Design review of a minibinder against an Astrocoeniina chromo domain-containing protein

The surface covered on this target, a chromo domain-containing protein from Astrocoeniina, comprised a helical face and neighbouring loops, with a mixture of hydrophobic and charged side chains. A 73-residue minibinder lay across it with two helices. All structures and outcomes here were predicted by computation, and none was checked in the laboratory.

Target sequence: MSDLVGFEVPKMDWTPGPDLLTRFKRFRQKCELLLDGPLKARDGTQKCKYVLLWSGDYGIDLFNTWSLTEDQQKDLKEYWKRFEDHVKPQANHILNRYYLRGLKQNNRP

Starting binder sequence: SNLELAIDVLEDAHEQRREITRRFRSGTASSSDRVRLILFFLVLQNVRILKNSLSDKDKKEFERAERRLARRQ

This is the structural model for those sequences.
């Protein structure tokens, strides 16, 4: 449809960097506009599937590591929390970077 | 799996397009239904991108689902 110029579905850019959290917040905001507007009538399960689609392969791979319960898989708030925890610079993120740095600096092949 | 996600979204988008088309034909469509129709066309384009990450076998399965859904009015 040619009158759709400039309208696009959300797409998450997972490239590491200092603006990753900002890109996630913008992605979430775009998703919520669609989920609260044209997709308002869809149930939680369907809304979660749209967010997974828009998150791309990386986001789907993350989802596959979460081992969510059936109830959690229907709860979009759980997805937002898990995605945000992944992108936030928090104590666990700092600890993981320190832990990985230790492994890389270990001179054993 | 990516195939399951792709088919699930494909089915939903086609069902929503069918519903919206019925509303336009019956004169009960709202202005938000025009935006919804645009969204589902874009969703279908997005799902075809996901199709490109599928194996050749899964691509054929997806294409069968597309043909089945296109036959529905």
């Amino acid at each position: 449809m040619s009158d759709l110029v400039g309208f696009e579905v959300p797409k998450m850019d997972w490239t590491p960097g200092p603006d990753l959290l900002t890109r996630f917040k913008r992605f979430r905001q775009k998703c919520e506009l669609l989920l609260d507007g044209p997709l308002k009538a869809r149930d939680g399960t369907q809304k979660c599937k749209y967010v997974l689609l828009w998150s791309g392969d990386y986001g789907i791979d993350l989802f596959n590591t979460w081992s969510l319960t059936e109830d959690q898989q229907k709860d979009l708030k759980e997805y937002w929390k898990r995605f945000e925890d992944h992108v936030k610079p928090q104590a666990n993120h700092i600890l993981n970077r320190y832990y990985l740095r230790g492994l890389k600096q270990n001179n054993r092949p | 799996s990516n195939l399951e996600l792709a088919i699930d979204v494909l089915e939903d988008a086609h069902e929503q397009r069918r519903e919206i088309t019925r509303r336009f034909r019956s004169g009960t469509a709202s202005s938000s239904d025009r935006v919804r129709l645009i969204l589902f066309f874009l969703v279908l384009q997005n799902v075809r991108i996901l199709k490109n990450s599928l194996s050749d076998k899964d691509k054929k399965e997806f294409e069968r689902a597309e043909r089945r859904l296109a036959r529905r009015q």

Each variant was made from the working design, meaning the best binder up to that point, and compared with it. Substitutions always refer to the binder.

R34H replaced a helix 2 arginine that formed a salt bridge with target D3. The variant was predicted to engage the target far less strongly than the starting design did. It could not be placed reliably, perhaps because the shorter, mostly neutral histidine could not maintain that charge pair.

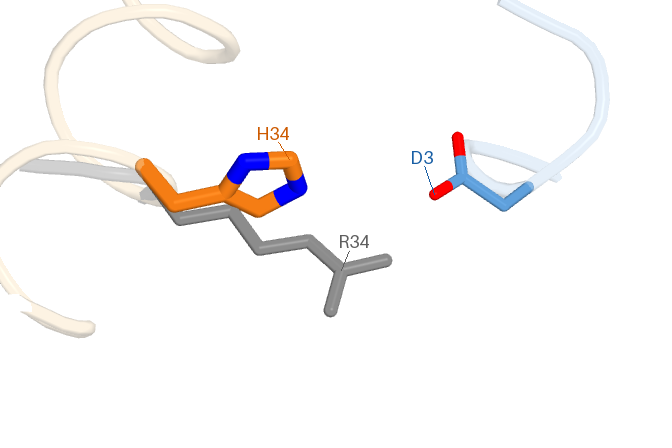
R34H overlaid on the earlier pose near target D3, with the old side chain gray, the new one orange and target residues blue. Throughout, dashed lines are the polar contacts of just the one model drawn; only those that persist from model to model count as bonds in the text.

V9D put a carboxylate on helix 1, where valine rested against target K49 and Y50. With it included, the binder was expected to underperform the working design badly. No dependable binding mode emerged. The cost of burying a charge probably outweighed any attraction to the lysine.

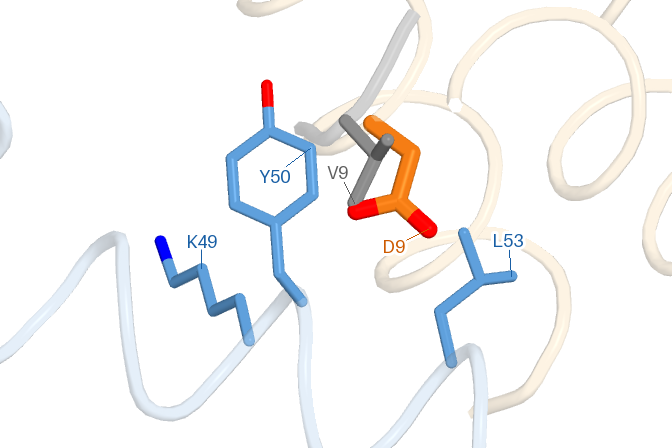
V9D overlaid on the earlier pose beside target K49, Y50 and L53.

V9F changed the same valine, while F41L changed a helix 2 residue touching target M1. The pair amounted to a large downgrade in predicted binding, and the binder's placement became uncertain. A ring may have crowded position 9, although neither substitution was tested alone.

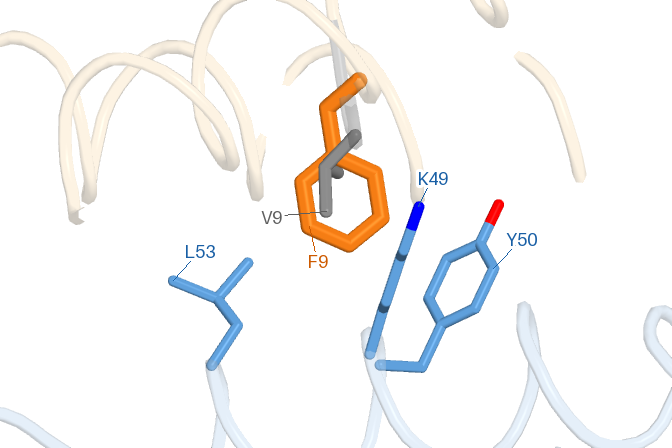
V9F beside target K49, Y50 and L53.

I38L and L39I exchanged isomers on helix 2, where binder I38 touched target L4 and binder L39 touched target P38 and L39. This variant was modelled to engage less strongly than the working design. Both new residues kept those partners and also reached target F7, so the contacts did not explain the decline.

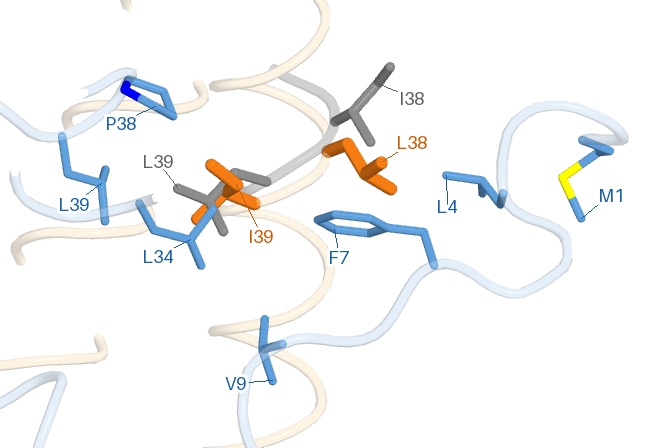
I38L and L39I among target L4, F7, P38 and L39.

D12V removed a helix 1 aspartate that formed a salt bridge with target R42, hydrogen bonded to Y50 and lay against Q46. Alongside it, L42I altered a contact with target F7. Carrying both, the binder was expected to fall far short of the working design. It found no convincing position, plausibly because valine could not supply the aspartate's polar interactions, though L42I may have contributed.

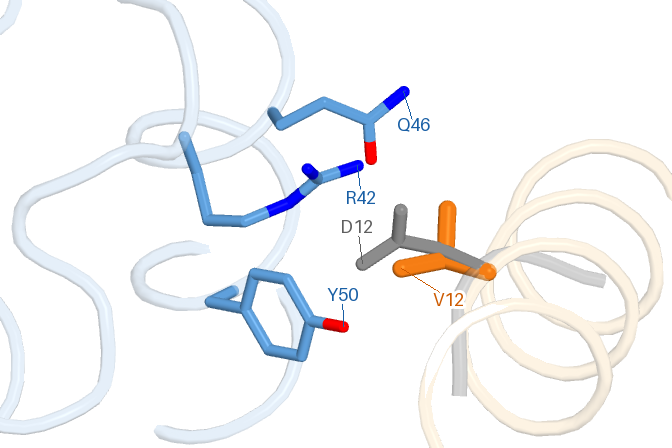
D12V overlaid on the earlier pose near target R42, Q46 and Y50.

L39F enlarged the leucine touching target P38 and L39, and L42A shortened the one touching target F7. Together they were a large upgrade to predicted binding and entered the working design. Binder F39 kept the old partners and added target F7, L34 and W54, while A42 still met F7. Elsewhere, binder N2 gained a hydrogen bond to target D57, and binder R36 lost one to the backbone of target P38. The ring seemed to fill a hydrophobic recess, possibly with alanine making room, but their contributions were not separated.

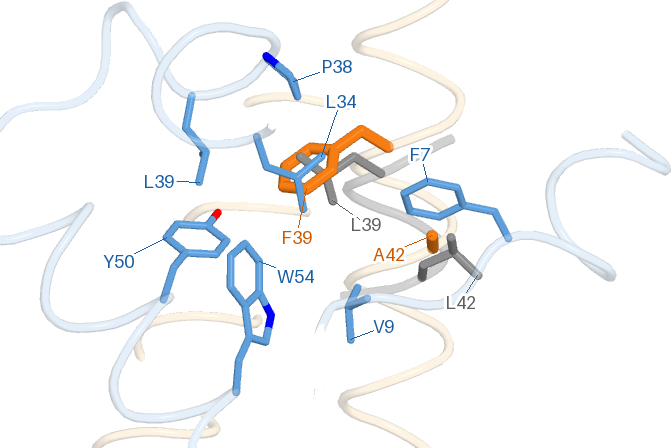
L39F and L42A among target F7, L34, P38, L39 and W54.

S31E changed a helix 2 serine with no consistent target contact. The variant was predicted to engage about as strongly as the working design and was not kept. Glutamate found no lasting partner either, suggesting that the position lay outside the interface.

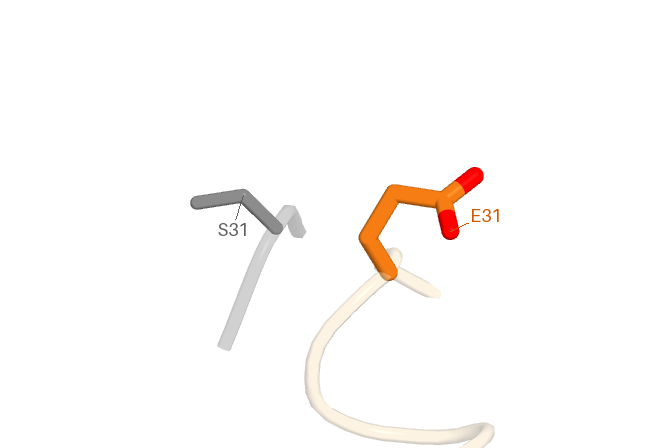
S31E, with no target residue near enough to be drawn.

F40L shrank a helix 2 side chain resting on target L39, and A42I enlarged the alanine beside target F7. With both present, the binder was expected to underperform by a wide margin. Binder L40 lost steady contact, while I42 touched target F7 and V9. On helix 1, contacts with target D57 and L53 disappeared. Either the missing ring or the added bulk might have shifted how the binder sat.

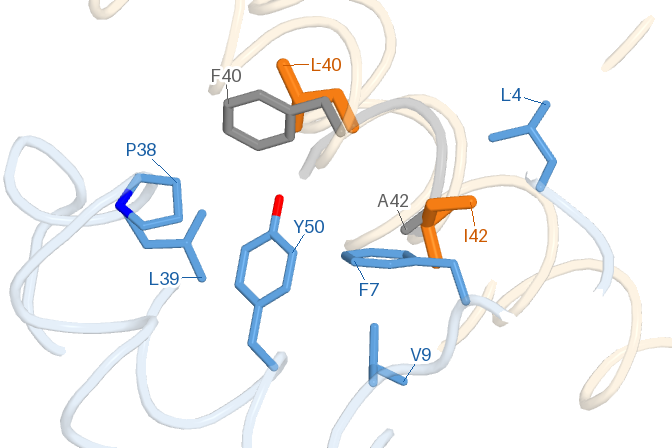
F40L and A42I near target F7, V9, P38 and L39.

A13Q lengthened a helix 1 alanine that only grazed target Y50. It was a downgrade to computed binding. Glutamine also just brushed the tyrosine, and binder N2 lost its hydrogen bond to target D57, but the local contacts offered no clear cause.

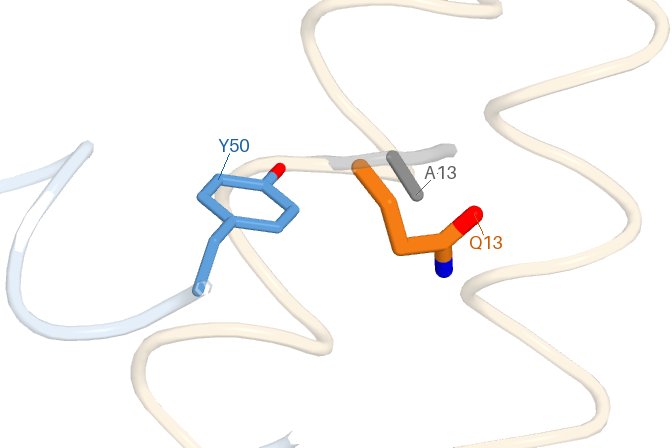
A13Q beside target Y50.

D8E extended the helix 1 aspartate paired with target K49, and D12S replaced the one contacting target R42, Q46 and Y50. The variant was predicted to engage far less strongly than the working design and had no reliable placement. Loss of the charge at position 12 was a plausible cause, although the substitutions were not isolated.

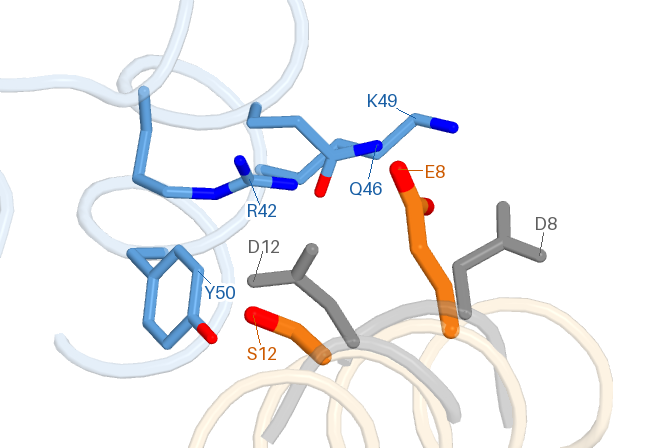
D8E and D12S overlaid on the earlier pose near target R42, Q46, K49 and Y50.

R36Y replaced a helix 2 arginine lying against target P38, while F39L removed the ring touching target F7, L34, P38, L39 and W54. With this pair included, the binder was expected to trail far behind the working design. Binder Y36 met target G37 and P38, but the restored leucine no longer reached target L39 or W54. This suggested that the ring mattered, though the tyrosine could also have done harm.

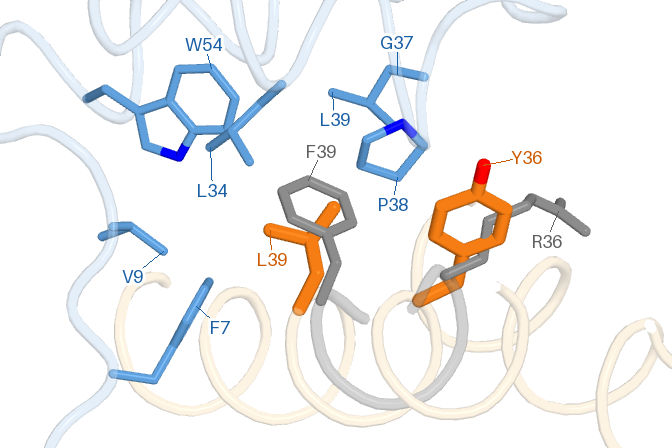
R36Y and F39L among target F7, L34, G37, P38, L39 and W54.

N2R changed the asparagine near the start of helix 1 that hydrogen bonded to target D57 and touched I60. It came with I38R, at the contact with target L4. The pair was an upgrade to predicted binding and was carried forward. Binder R2 formed a salt bridge with target D57 and still lay against I60, whereas R38 only skimmed target G6 and F7. The new charge pair offered a likely explanation, but neither arginine was tried alone.

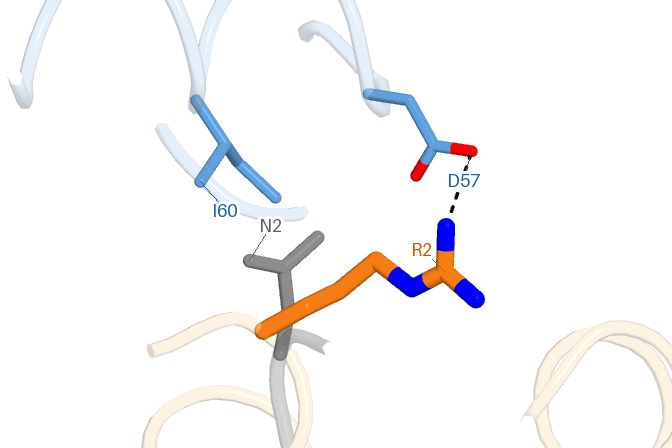
N2R beside target D57 and I60.

R36P altered the contact with target P38, and F39I replaced the ring then touching target L34, P38, L39 and W54. This variant was modelled to engage far less strongly than the working design. Proline still met target P38, but isoleucine, though touching target F7, missed L34 and W54. Shallower packing, strain from proline within helix 2, or both could have been responsible.

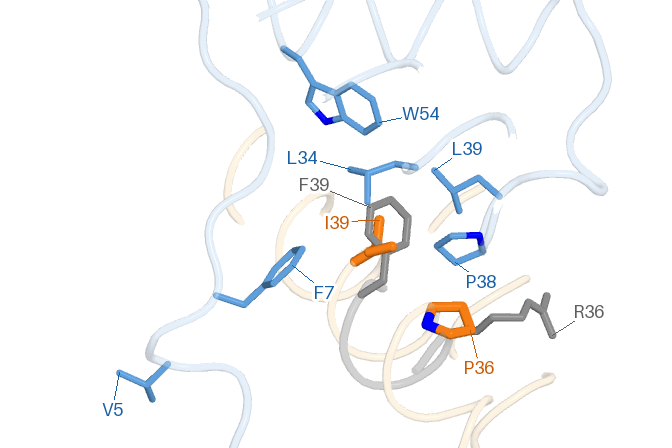
R36P and F39I among target F7, L34, P38, L39 and W54.

Q16S shortened a helix 1 glutamine resting against target R42. With it, the binder was expected to track the working design closely, and it was not adopted. Serine hydrogen bonded to the same arginine, perhaps compensating for the lost packing.

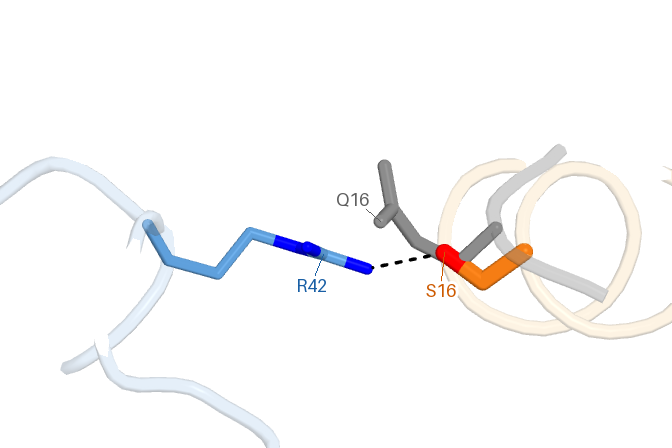
Q16S beside target R42.

L50F enlarged a helix 2 leucine that touched target L53. It was an upgrade to predicted binding and joined the working design. The phenylalanine reached target I60 as well as L53, and binder V47 regained contact with target L53. The broader side chain probably covered this hydrophobic patch more fully.

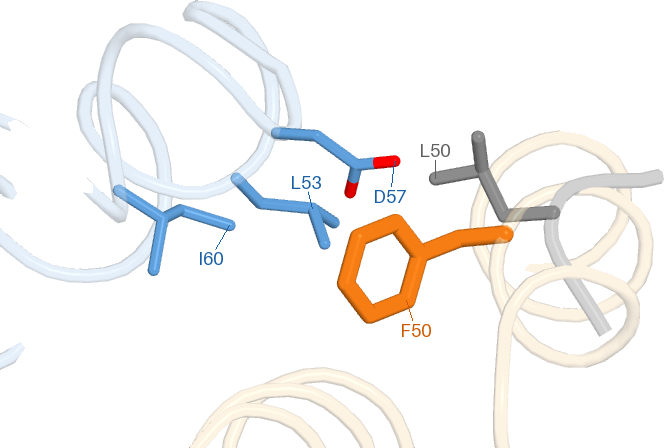
L50F near target L53, D57 and I60.

D8E again lengthened the partner of target K49, this time with Q16N at the contact with target R42. The variant was predicted to engage less strongly than the working design. Binder E8 kept the salt bridge and N16 hydrogen bonded to target R42. However, binder R36 came close to that same positive residue, and binder V47 left target L53. Repulsion and looser packing may have outweighed the hydrogen bond.

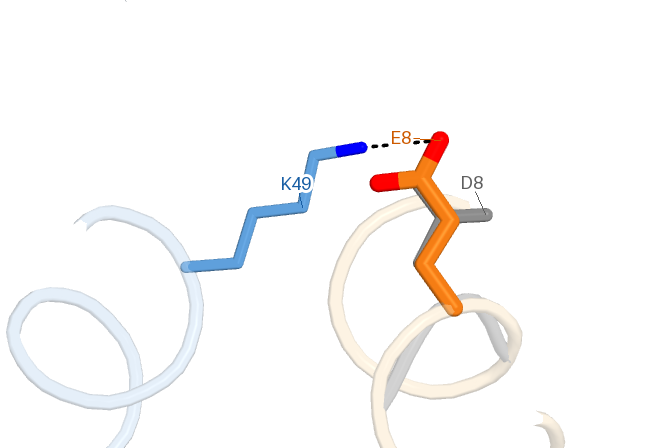
D8E beside target K49.

D12Y placed an aromatic ring where aspartate contacted target R42, Q46 and Y50. As long as it was included, the binder was expected to underperform severely. No trustworthy bound arrangement emerged. Tyrosine, like valine and serine before it, lacked the negative charge, which pointed to a need for the carboxylate.

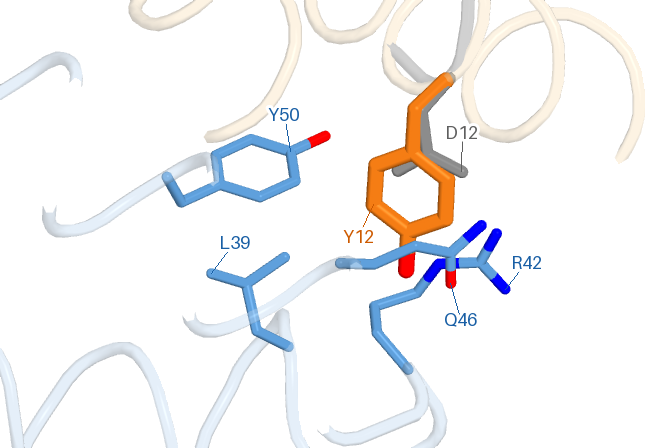
D12Y overlaid on the earlier pose near target L39, R42, Q46 and Y50.

L5D replaced a helix 1 leucine nestled among target K49, L52, L53 and I60, while F24R changed a residue on the same helix with no lasting target contact. The pair was a large downgrade to predicted binding and left the binder's position unresolved. Aspartate probably suited the hydrophobic patch poorly, although F24R might also have disturbed the binder's own fold.

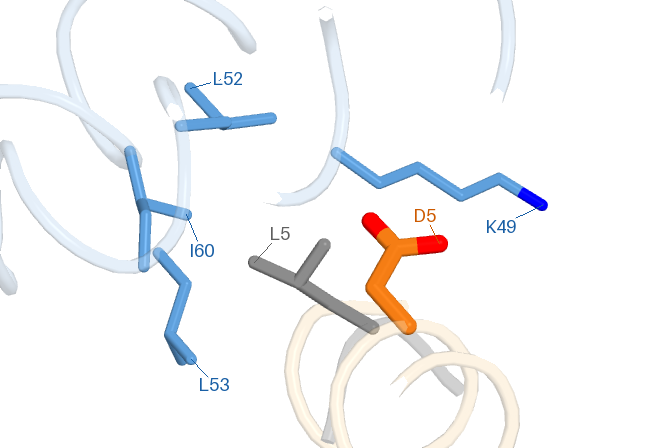
L5D overlaid on the earlier pose among target K49, L52, L53 and I60.

The best design overall carried N2R, I38R, L39F, L42A and L50F. It was predicted to bind far better than the starting design, and its interface was modelled with confidence.

Final binder sequence: SRLELAIDVLEDAHEQRREITRRFRSGTASSSDRVRLRFFFAVLQNVRIFKNSLSDKDKKEFERAERRLARRQ

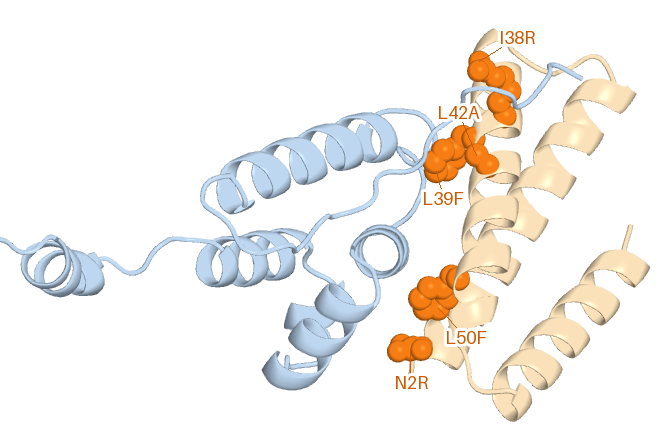
The final complex, with the target pale blue, the binder pale orange and side chains that differ from the start shown as orange spheres.

On helix 2, the predictions favored phenylalanine at binder position 39, reaching past target P38 and L39 to L34 and W54, and another at position 50, spanning target L53 and I60. Only the latter was established by a single substitution. The former did best with alanine at position 42, against target F7, and with binder F40 retained against target L39. Arginine was accommodated at position 38, where it finally lay against target L4 and F7.

On helix 1, the predictions favored hydrophobic L5 and compact V9 against the target's helical face, bordered by complementary charges: binder R2 with target D57, binder D8 with target K49, and especially binder D12 with target R42, supported by its hydrogen bond to target Y50. Serine at position 16 and glutamate at position 31 on helix 2 made little difference. The clearest things to avoid were losing binder D12, placing aspartate at position 9, exchanging binder R34 for histidine and, less severely, placing glutamine at position 13. Paired substitutions also argued, less directly, against an acid at position 5, a ring at 9, proline at 36, isoleucine at 42 and a smaller aliphatic side chain in place of binder F39.